# Substitutions in a nanobody against a bacterial diguanylate cyclase

The starting design was a 118-residue nanobody (VHH) modelled against a bacterial diguanylate cyclase, an enzyme that makes cyclic di-GMP. Residues are numbered sequentially along each chain, without an antibody numbering scheme.

Target: MLARQAHTDPLTGVGNRRHFFEEAARELSRSRRNDKPLAMLMLDIDRFKGINDAYGHDAGDAVLRALCATSLATVRTIDVFARIGGEEFAVLLPETAVKEAEPVAERLRARLAVTPVDLPGGKSVSFTVSVGVSAMRPGEDSCEEILKRADKALYEAKAAGRNRVHISNE

Starting design: QVQLQESGGGLVQAGGSLRLSCAASGTILSIYAVGWYRQAPGKERELVAGIDSDGIAIYADSVKSRFTISRDNAKNTVYLQMNSLKPEDTAVYYCAALGEGGFGLAYWGQGTQVTVSS

Here is the predicted structure of the unmutated complex.
């Protein structure tokens, strides 16, 4: 239990930031050794403060749990899904080039967009996410730099109107 | 006020087909993501298919290749074409419009019964 608390998010039960970077370091080393591609996604809930303001923090918590449940059901068992911030999530995609990562990001975005979240009192709310995508460059050895590029792409997705996927430039 | 009305349900033999319609009034449905969901007695509601405002469709694994979701903006309607129906497809089918621009309250239809006899 104590070791699991160090690696999991208490609200959602998914991996936390520490878990993500530990797994990412292992998979990056494997990808370099085996000459395999590696990709990362960064997801952020669009207008999450607005959900909390309109429907309360319990509704925001329900959205976080629904996001995690749907995302885990969508990715492969070898993929790593983690909550790395309040409304920010990361996905590690082993053995995945950018051209293969884009459809995964789009499937996540589209599936979340059709996932109603039931609230007390019989109401349902919807939400969307924006997604940034990056991939390991030849010879790269920093998981943090790969995720930074995904984060910049995420920022561009939000700036372009949210509810969309943006692929990192070089 | 947004209202959704499903139609096209009914009784059909296994292997048959049905087309469900979700027609909207009080809004332009093309600005919403729209989902079809089903609920059998004693089971939780599950996603069957969804289509976003850009026309990107997604399907539950259990219906993939048998069902097709589509949008007809001129009729302000979303369809679910259901082919090769099985008894396990028996459920009440609901459509929902998922928040204008993807944010906010979902609007639900009343549901339509689909019964597939063996």
């Amino acid at each position: 239990m104590l070791a699991r608390q160090a690696h999991t998010d208490p609200l959602t039960g998914v991996g936390n930031r520490r878990h993500f970077f530990e797994e990412a370091a292992r998979e990056l080393s494997r990808s370099r050794r085996n000459d395999k591609p590696l990709a990362m996604l960064m997801l952020d809930i669009d207008r999450f403060k607005g959900i909390n303001d309109a429907y309360g923090h319990d509704a925001g918590d329900a959205v976080l749990r629904a996001l995690c449940a749907t995302s885990l059901a969508t990715v492969r068992t070898i993929d790593v899904f983690a909550r790395i911030g309040g409304e920010e999530f990361a996905v590690l995609l082993p053995e995945t080039a950018v051209k293969e990562a884009e459809p995964v990001a789009e499937r996540l975005r589209a599936r979340l967009a059709v996932t109603p979240v039931d609230l007390p009192g019989g109401k349902s709310v919807s939400f969307t996410v924006s997604v940034g995508v990056s991939a390991m460059r030849p010879g790269e050895d920093s998981c943090e730099e790969i995720l930074k590029r995904a984060d910049k792409a995420l920022y561009e997705a939000k700036a372009a109107g949210r509810n969309r996927v943006h692929i990192s430039n070089e | 006020q947004v209202q959704l009305q499903e139609s096209g349900g009914g009784l059909v033999q296994a292997g048959g087909s049905l087309r469900l319609s979700c027609a909207a009034s009080g809004t332009i449905l093309s600005i919403y993501a729209v989902g079809w969901y089903r609920q059998a007695p004693g089971k939780e509601r599950e996603l069957v298919a969804g289509i976003d405002s850009d026309g990107i469709a997604i399907y539950a694994d259990s219906v993939k290749s048998r069902f097709t979701i589509s949008r007809d903006n001129a009729k302000n309607t979303v369809y679910l074409q259901m082919n090769s129906l099985k008894p396990e497809d028996t459920a009440v089918y609901y459509c929902a419009a998922l928040g204008e621009g993807g944010f906010g309250l979902a609007y639900w239809g009343q549901g339509t019964q689909v019964t597939v006899s063996s």

The binder's CDR3 ran along a target strand, with Gly99, Gly102, Gly104 and Ala106 making backbone hydrogen bonds to target Ser124, Ser126 and Phe127. Binder Phe103 rested against target Arg47, Gly50 and Ile51, while binder Tyr37, Leu47, Leu98 and Trp108 covered the patch around target Val114 and Pro116. Salt bridges joined binder Arg45 to target Asp118 and binder Asp52 to target Arg109.

Every structure and outcome here was computed, and no affinity was measured. Each step made substitutions in the incumbent, the best binder up to that point, and was compared with it.

## p.Ile58Val + p.Leu105Pro

These substitutions yielded a binder predicted to grip more firmly than the start, and it became the incumbent. In CDR2, Val58 kept isoleucine's contact with target Arg111 and added target Ala110, while binder Tyr59 gained a backbone hydrogen bond to that arginine. In CDR3, Leu105 had leaned on target Tyr55 and Lys123, whereas Pro105 only grazed the surface. A closer CDR2 fit or a stiffer CDR3 could explain the gain.

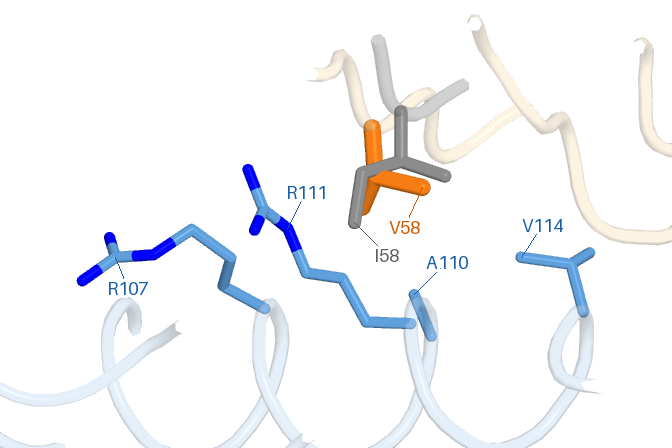
p.Ile58Val beside target Ala110 and Arg111, with the old side chain gray, the new one orange and target residues blue. Only one of the repeated predictions is pictured each time, with dashes for its possible hydrogen bonds; only those that persist from model to model count as bonds in the text.

## p.Glu100Tyr + p.Gly104Met

With this pair, modelled binding dropped sharply, and no reliable pose emerged. Binder Glu100 had only brushed target Thr128 and Asn163, but Gly104 had paired its backbone with target Ser126. Glycine fits where other residues cannot, so methionine may have crowded that pairing.

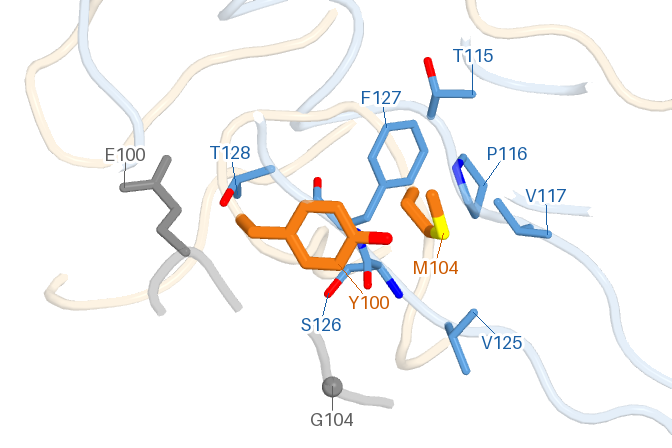
p.Glu100Tyr + p.Gly104Met overlaid on the incumbent's pose, near target Ser126 and Thr128.

## p.Leu98Asp + p.Gly102Phe

Taking on these substitutions was predicted to impair engagement severely, and the binder could not be placed with confidence. Its Leu98 had nestled against target Val114, Pro116 and Ser126, a largely nonpolar spot ill suited to a charge. Its Gly102, by now backbone-paired with target Thr128, may have had no room for a ring.

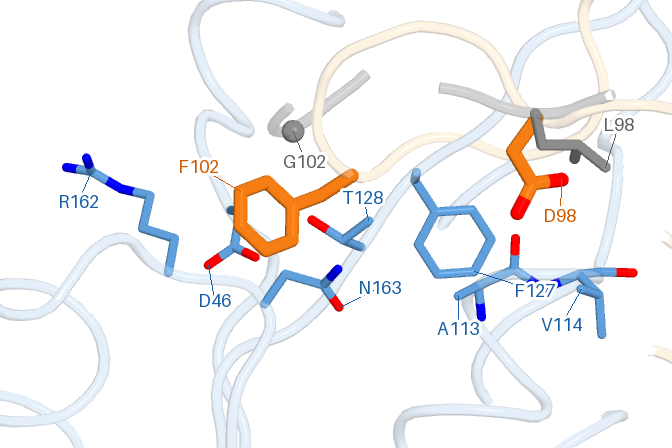
p.Leu98Asp + p.Gly102Phe overlaid on the incumbent's pose, near target Val114 and Thr128.

## p.Ala33Leu + p.Gly50Arg

Adding these was expected to make binding much weaker, and the pose became uncertain. Binder Ala33 (CDR1) and Gly50 (CDR2) had both lightly touched target Val114. Larger side chains there plausibly held the surfaces apart.

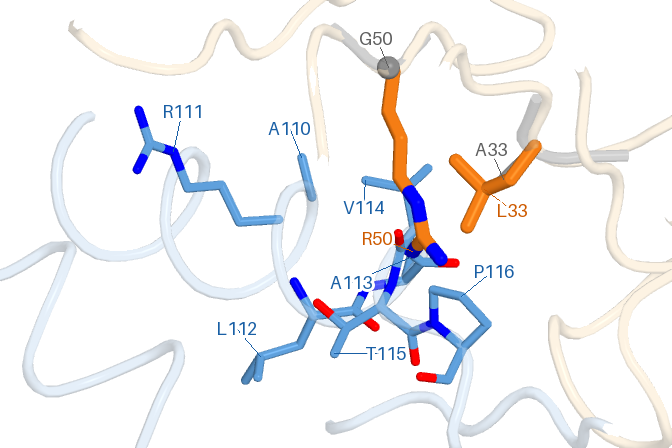
p.Ala33Leu + p.Gly50Arg overlaid on the incumbent's pose, near target Ala113 and Val114.

## p.Glu100Gly + p.Gly102Ile

These substitutions greatly reduced predicted affinity and left no dependable model of the complex. Binder Glu100 had little contact to lose, so suspicion fell on Ile102, whose branched side chain could disrupt the backbone pairing with target Thr128. Neither was tested alone.

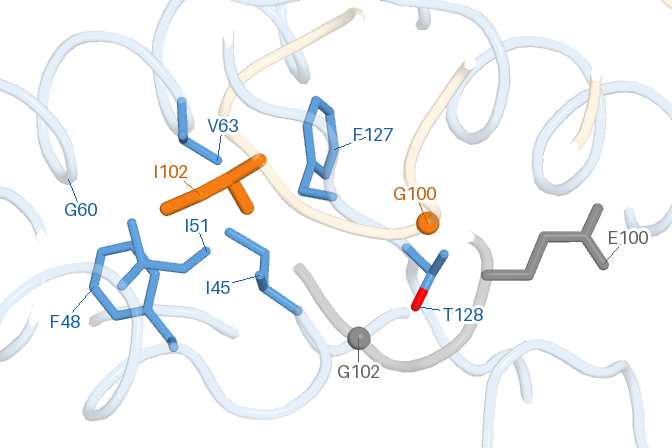
p.Glu100Gly + p.Gly102Ile overlaid on the incumbent's pose, near target Phe127 and Thr128.

## p.Ile56Asp + p.Ala106Ile

This was probably a far worse binder, and its placement was unresolved. Binder Ile56 had skimmed target Glu106, Arg109 and Ala110, while binder Ala106 had backbone-paired with target Ser124. Aspartate near the glutamate, or isoleucine's bulk against the strand, might have been responsible.

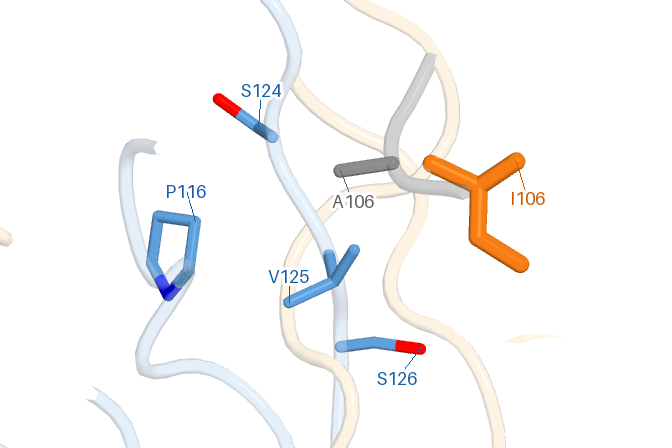
p.Ala106Ile overlaid on the incumbent's pose, near target Pro116 and Ser124.

## p.Phe103Tyr + p.Pro105Asp

This pair yielded a binder predicted to grip about as firmly as the incumbent, which stayed. Binder Tyr103 retained phenylalanine's contacts with target Arg47, Gly50, Ile51 and Tyr55 but lost target Ala54. Binder Asp105 hydrogen-bonded to target Tyr55, which proline had only grazed, while the bond from binder Tyr59 to target Arg111 disappeared. Gains and losses may have cancelled.

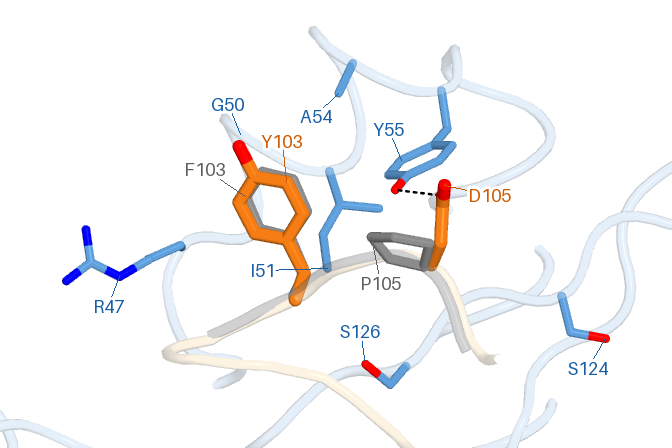
p.Phe103Tyr + p.Pro105Asp beside target Arg47, Ile51 and Tyr55.

## p.Ile51Leu + p.Leu98Glu

When these were tried, computed binding fell steeply, with no trustworthy pose. Binder Ile51 had made only marginal contact with target Val114. Glutamate at binder position 98, like aspartate earlier, brought a carboxylate to the greasy patch of target Val114 and Pro116, making it the likelier cause.

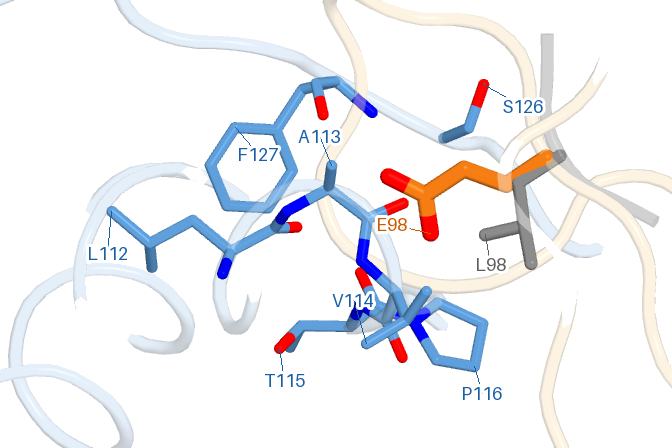
p.Leu98Glu overlaid on the incumbent's pose, near target Val114, Pro116 and Ser126.

## p.Gly35Arg + p.Glu100Thr

With these substitutions, the binder's engagement was likely to be badly impaired, and the model settled on no clear arrangement. Binder Gly35 had sat just against target Val114, where a long, charged arginine probably could not fit. Glu100's faint contacts offered little explanation, though its replacement could have contributed.

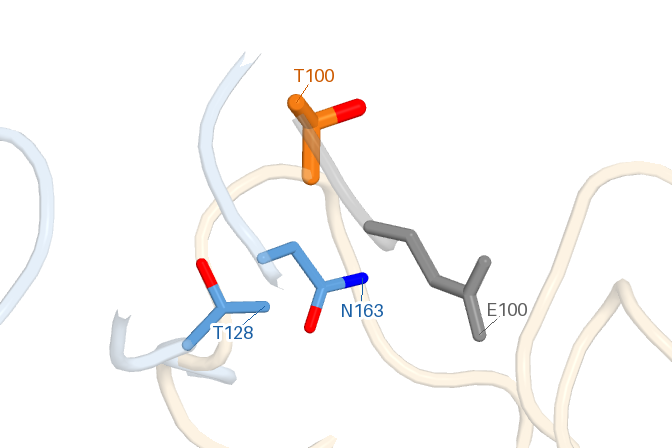
p.Glu100Thr overlaid on the incumbent's pose, near target Thr128 and Asn163.

## p.Val58His + p.Gly101Asn

Adding this pair was predicted to weaken binding greatly. The pose shifted, with binder His58 keeping target Arg111 but losing target Ala110, and binder Tyr59 losing its hydrogen bond. Binder Gly101 had bonded through its backbone to target Arg47, whereas Asn101 merely brushed target Glu106, suggesting that CDR3 had left its seat.

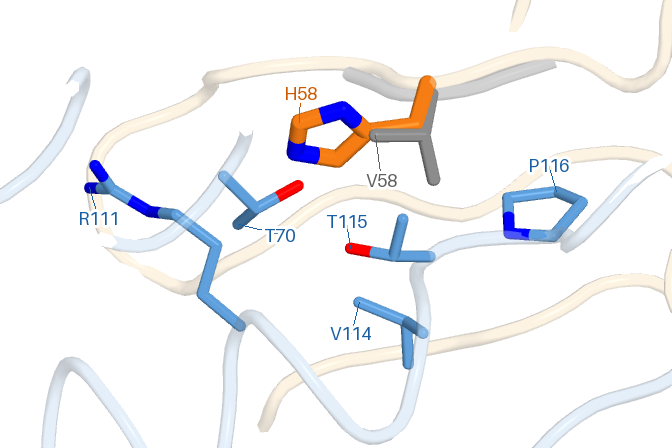
p.Val58His near target Arg111 and Val114, with the incumbent overlaid on the variant's pose.

## p.Val34Trp + p.Phe103Ser

These substitutions cut predicted affinity heavily. Binder Trp34 touched target Val114 as lightly as valine had. Binder Ser103 gave up the ring's packing from target Arg47 to Tyr55, and binder Gly101 lost its bond to that arginine. New contacts, including a salt bridge from binder Asp61 to target Arg107, did not compensate. The missing ring was the clearest explanation, although tryptophan could also have strained the fold.

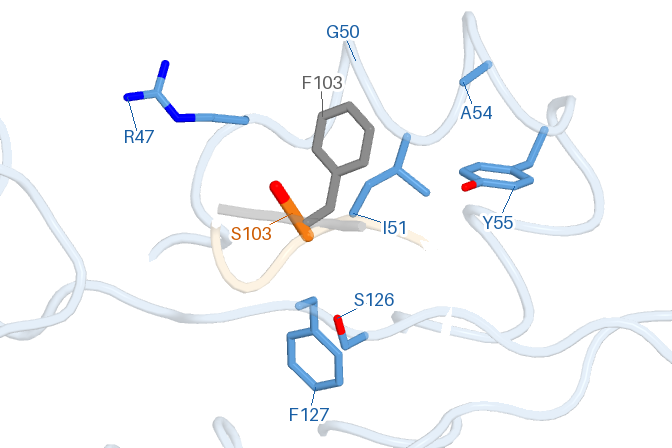
p.Phe103Ser beside target Arg47, Ile51 and Tyr55.

## p.Val58Tyr + p.Pro105Val

The result was probably a worse binder. Its Tyr58 kept valine's contacts, reached target Arg107 and hydrogen-bonded to target Arg111, and its Asp61 formed a salt bridge with target Arg107. Binder Val105 stayed as peripheral as proline, but Tyr59 lost its backbone bond to target Arg111. The contacts did not readily explain the decline, since that bond had also vanished in the neutral step.

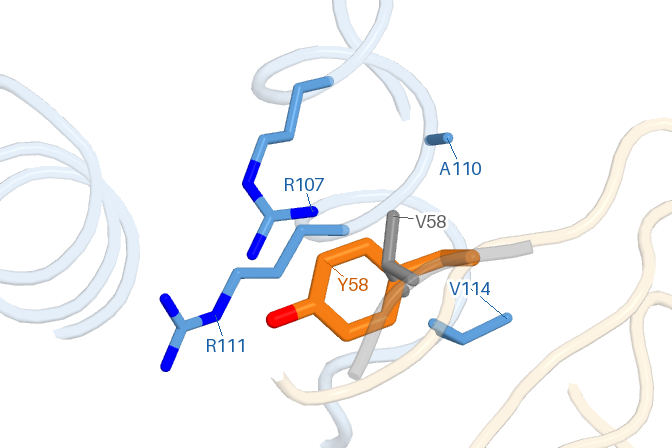
p.Val58Tyr beside target Arg107, Ala110 and Arg111.

## p.Ala33Leu + p.Ile56Val

This combination yielded a binder predicted to grip far less firmly. Its Leu33 pressed on target Ala113 and Val114, which alanine had only skimmed, while its Val56 lost steady contact. The salt bridge from binder Asp52 to target Arg109 broke, perhaps because leucine pushed CDR2 away from the helix.

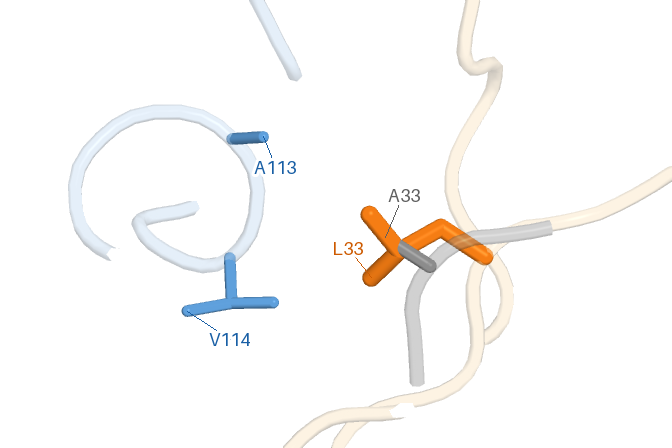
p.Ala33Leu beside target Ala113 and Val114.

## p.Gly99Pro + p.Gly104Ile

With this pair in place, modelled binding plunged, and no convincing pose was found. Both binder glycines had made backbone hydrogen bonds to target Ser126. Isoleucine could have crowded the strand, as suspected for Met104, but this step alone could not separate it from the proline.

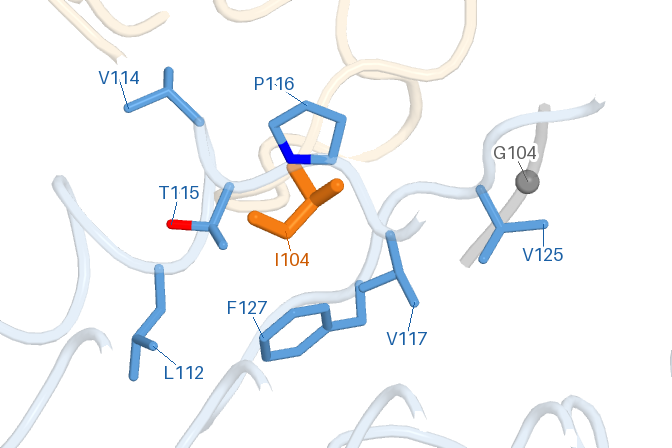
p.Gly104Ile overlaid on the incumbent's pose, near target Pro116, Val125 and Phe127.

## p.Gly99Pro + p.Ala106Val

Taking on these substitutions was predicted to enhance engagement, and both entered the new incumbent. Binder Pro99 preserved the backbone bond to target Ser126, pointing to Ile104 as the previous step's problem. Binder Val106 kept alanine's pairing with target Ser124 and added packing against target Pro116, Val125 and Ser126. Valine may have filled spare room while proline steadied the loop. The earlier loss with Ile106 could reflect its extra carbon or the accompanying Asp56.

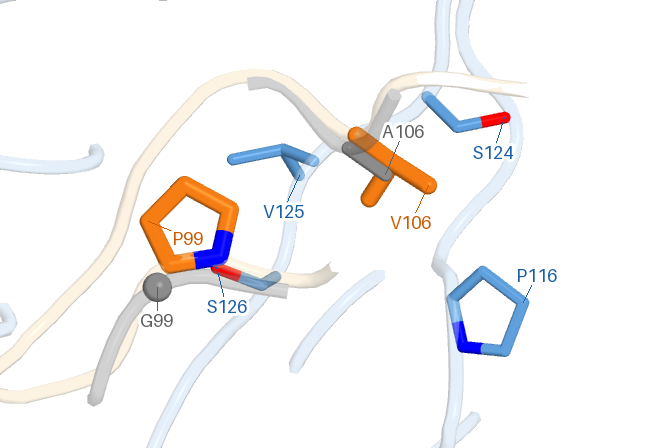
p.Gly99Pro + p.Ala106Val beside target Pro116, Ser124, Val125 and Ser126.

## p.Ala33Gln + p.Asp52Trp

Adding these was expected to make binding much weaker. Binder Gln33 pressed on target Ala113, and Trp52 traded the salt bridge with target Arg109 for packing on target Ala110, Ala113 and Val114. Binder Asp61 gained a salt bridge with target Arg111, but Pro99 lost its bond to target Ser126. Extra bulk over the helix may have disturbed CDR3 as well.

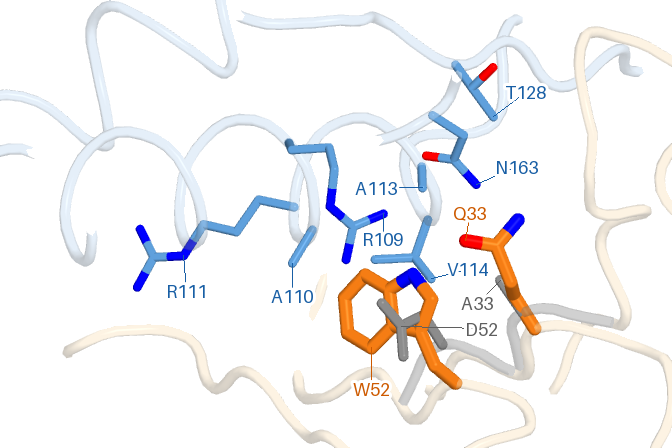
p.Ala33Gln + p.Asp52Trp beside target Arg109, Ala113 and Val114.

## p.Gly101Ala + p.Gly104Glu

These substitutions sharply lowered predicted affinity, leaving the binder's position in doubt. Its Gly101 and Gly104 had bonded through their backbones to target Arg47 and Ser126, respectively. Side chains at either position may have blocked the loop shape those bonds required.

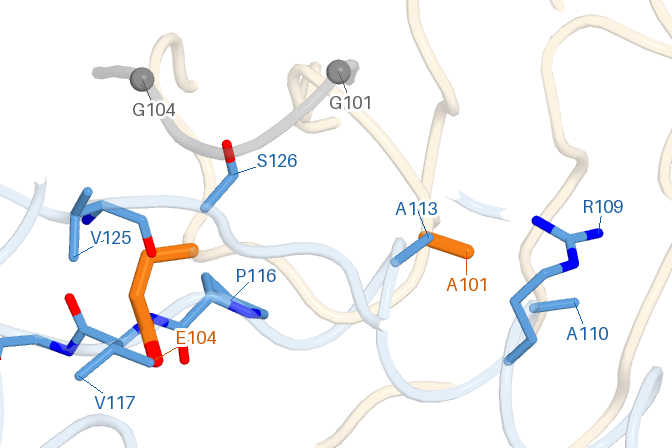
p.Gly101Ala + p.Gly104Glu overlaid on the incumbent's pose, near target Pro116, Val125 and Ser126.

## p.Asp52Tyr + p.Gly104Asp

This was probably a much worse binder, and it adopted a different pose. Binder Tyr52 had no stable contact to replace the salt bridge with target Arg109. Binder Asp104 abandoned target Ser126 for a salt bridge with target Arg4, outside the original site. That looked more like a symptom of displacement than a useful gain.

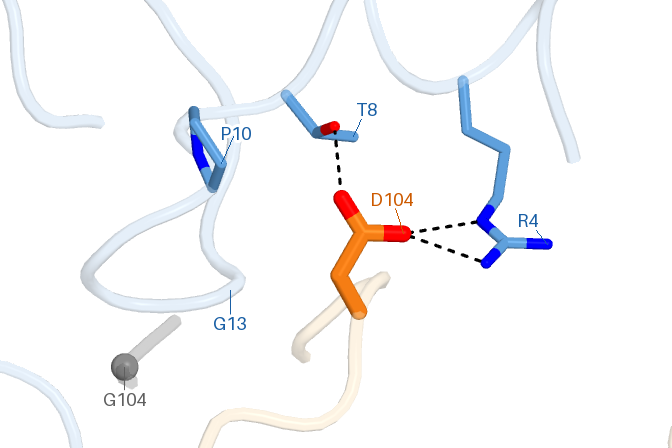
p.Gly104Asp near target Arg4 and Thr8, with the incumbent overlaid on the variant's pose.

## What this target wants from a binder

The best design carried p.Ile58Val + p.Gly99Pro + p.Leu105Pro + p.Ala106Val. It was predicted to bind far better than the start, with a confidently modelled interface.

Final design: QVQLQESGGGLVQAGGSLRLSCAASGTILSIYAVGWYRQAPGKERELVAGIDSDGIAVYADSVKSRFTISRDNAKNTVYLQMNSLKPEDTAVYYCAALPEGGFGPVYWGQGTQVTVSS

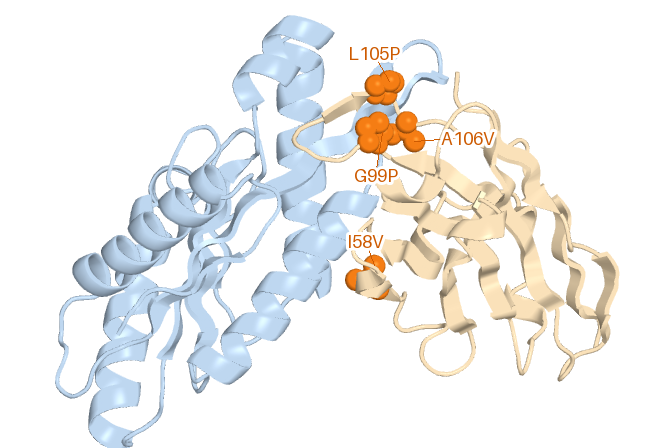
The final complex, with the target pale blue, the binder pale orange and side chains differing from the start as orange spheres.

The predictions favored a CDR3 whose backbone lay close along target Ser124 to Thr128, with glycine at binder positions 101, 102 and 104. They also favored hydrophobic Leu98 over target Val114 and Pro116, an aromatic ring at binder position 103 against target Ile51, and acidic Asp52 opposite target Arg109. The binder's framework residues Tyr37, Arg45, Leu47 and Trp108 completed the interface but were never varied.

Predicted gains came from compact valines at binder positions 58 and 106, each paired with a proline at 105 or 99. The models argued against side chains on those CDR3 glycines, acids at binder position 98, and added bulk at binder positions 33, 35, 50 and 52 over the target helix. Because substitutions always came in pairs, these individual preferences remained inferences. Overall, the predictions favored a snug fit that preserved the backbone pairing over larger side chains that merely added contacts.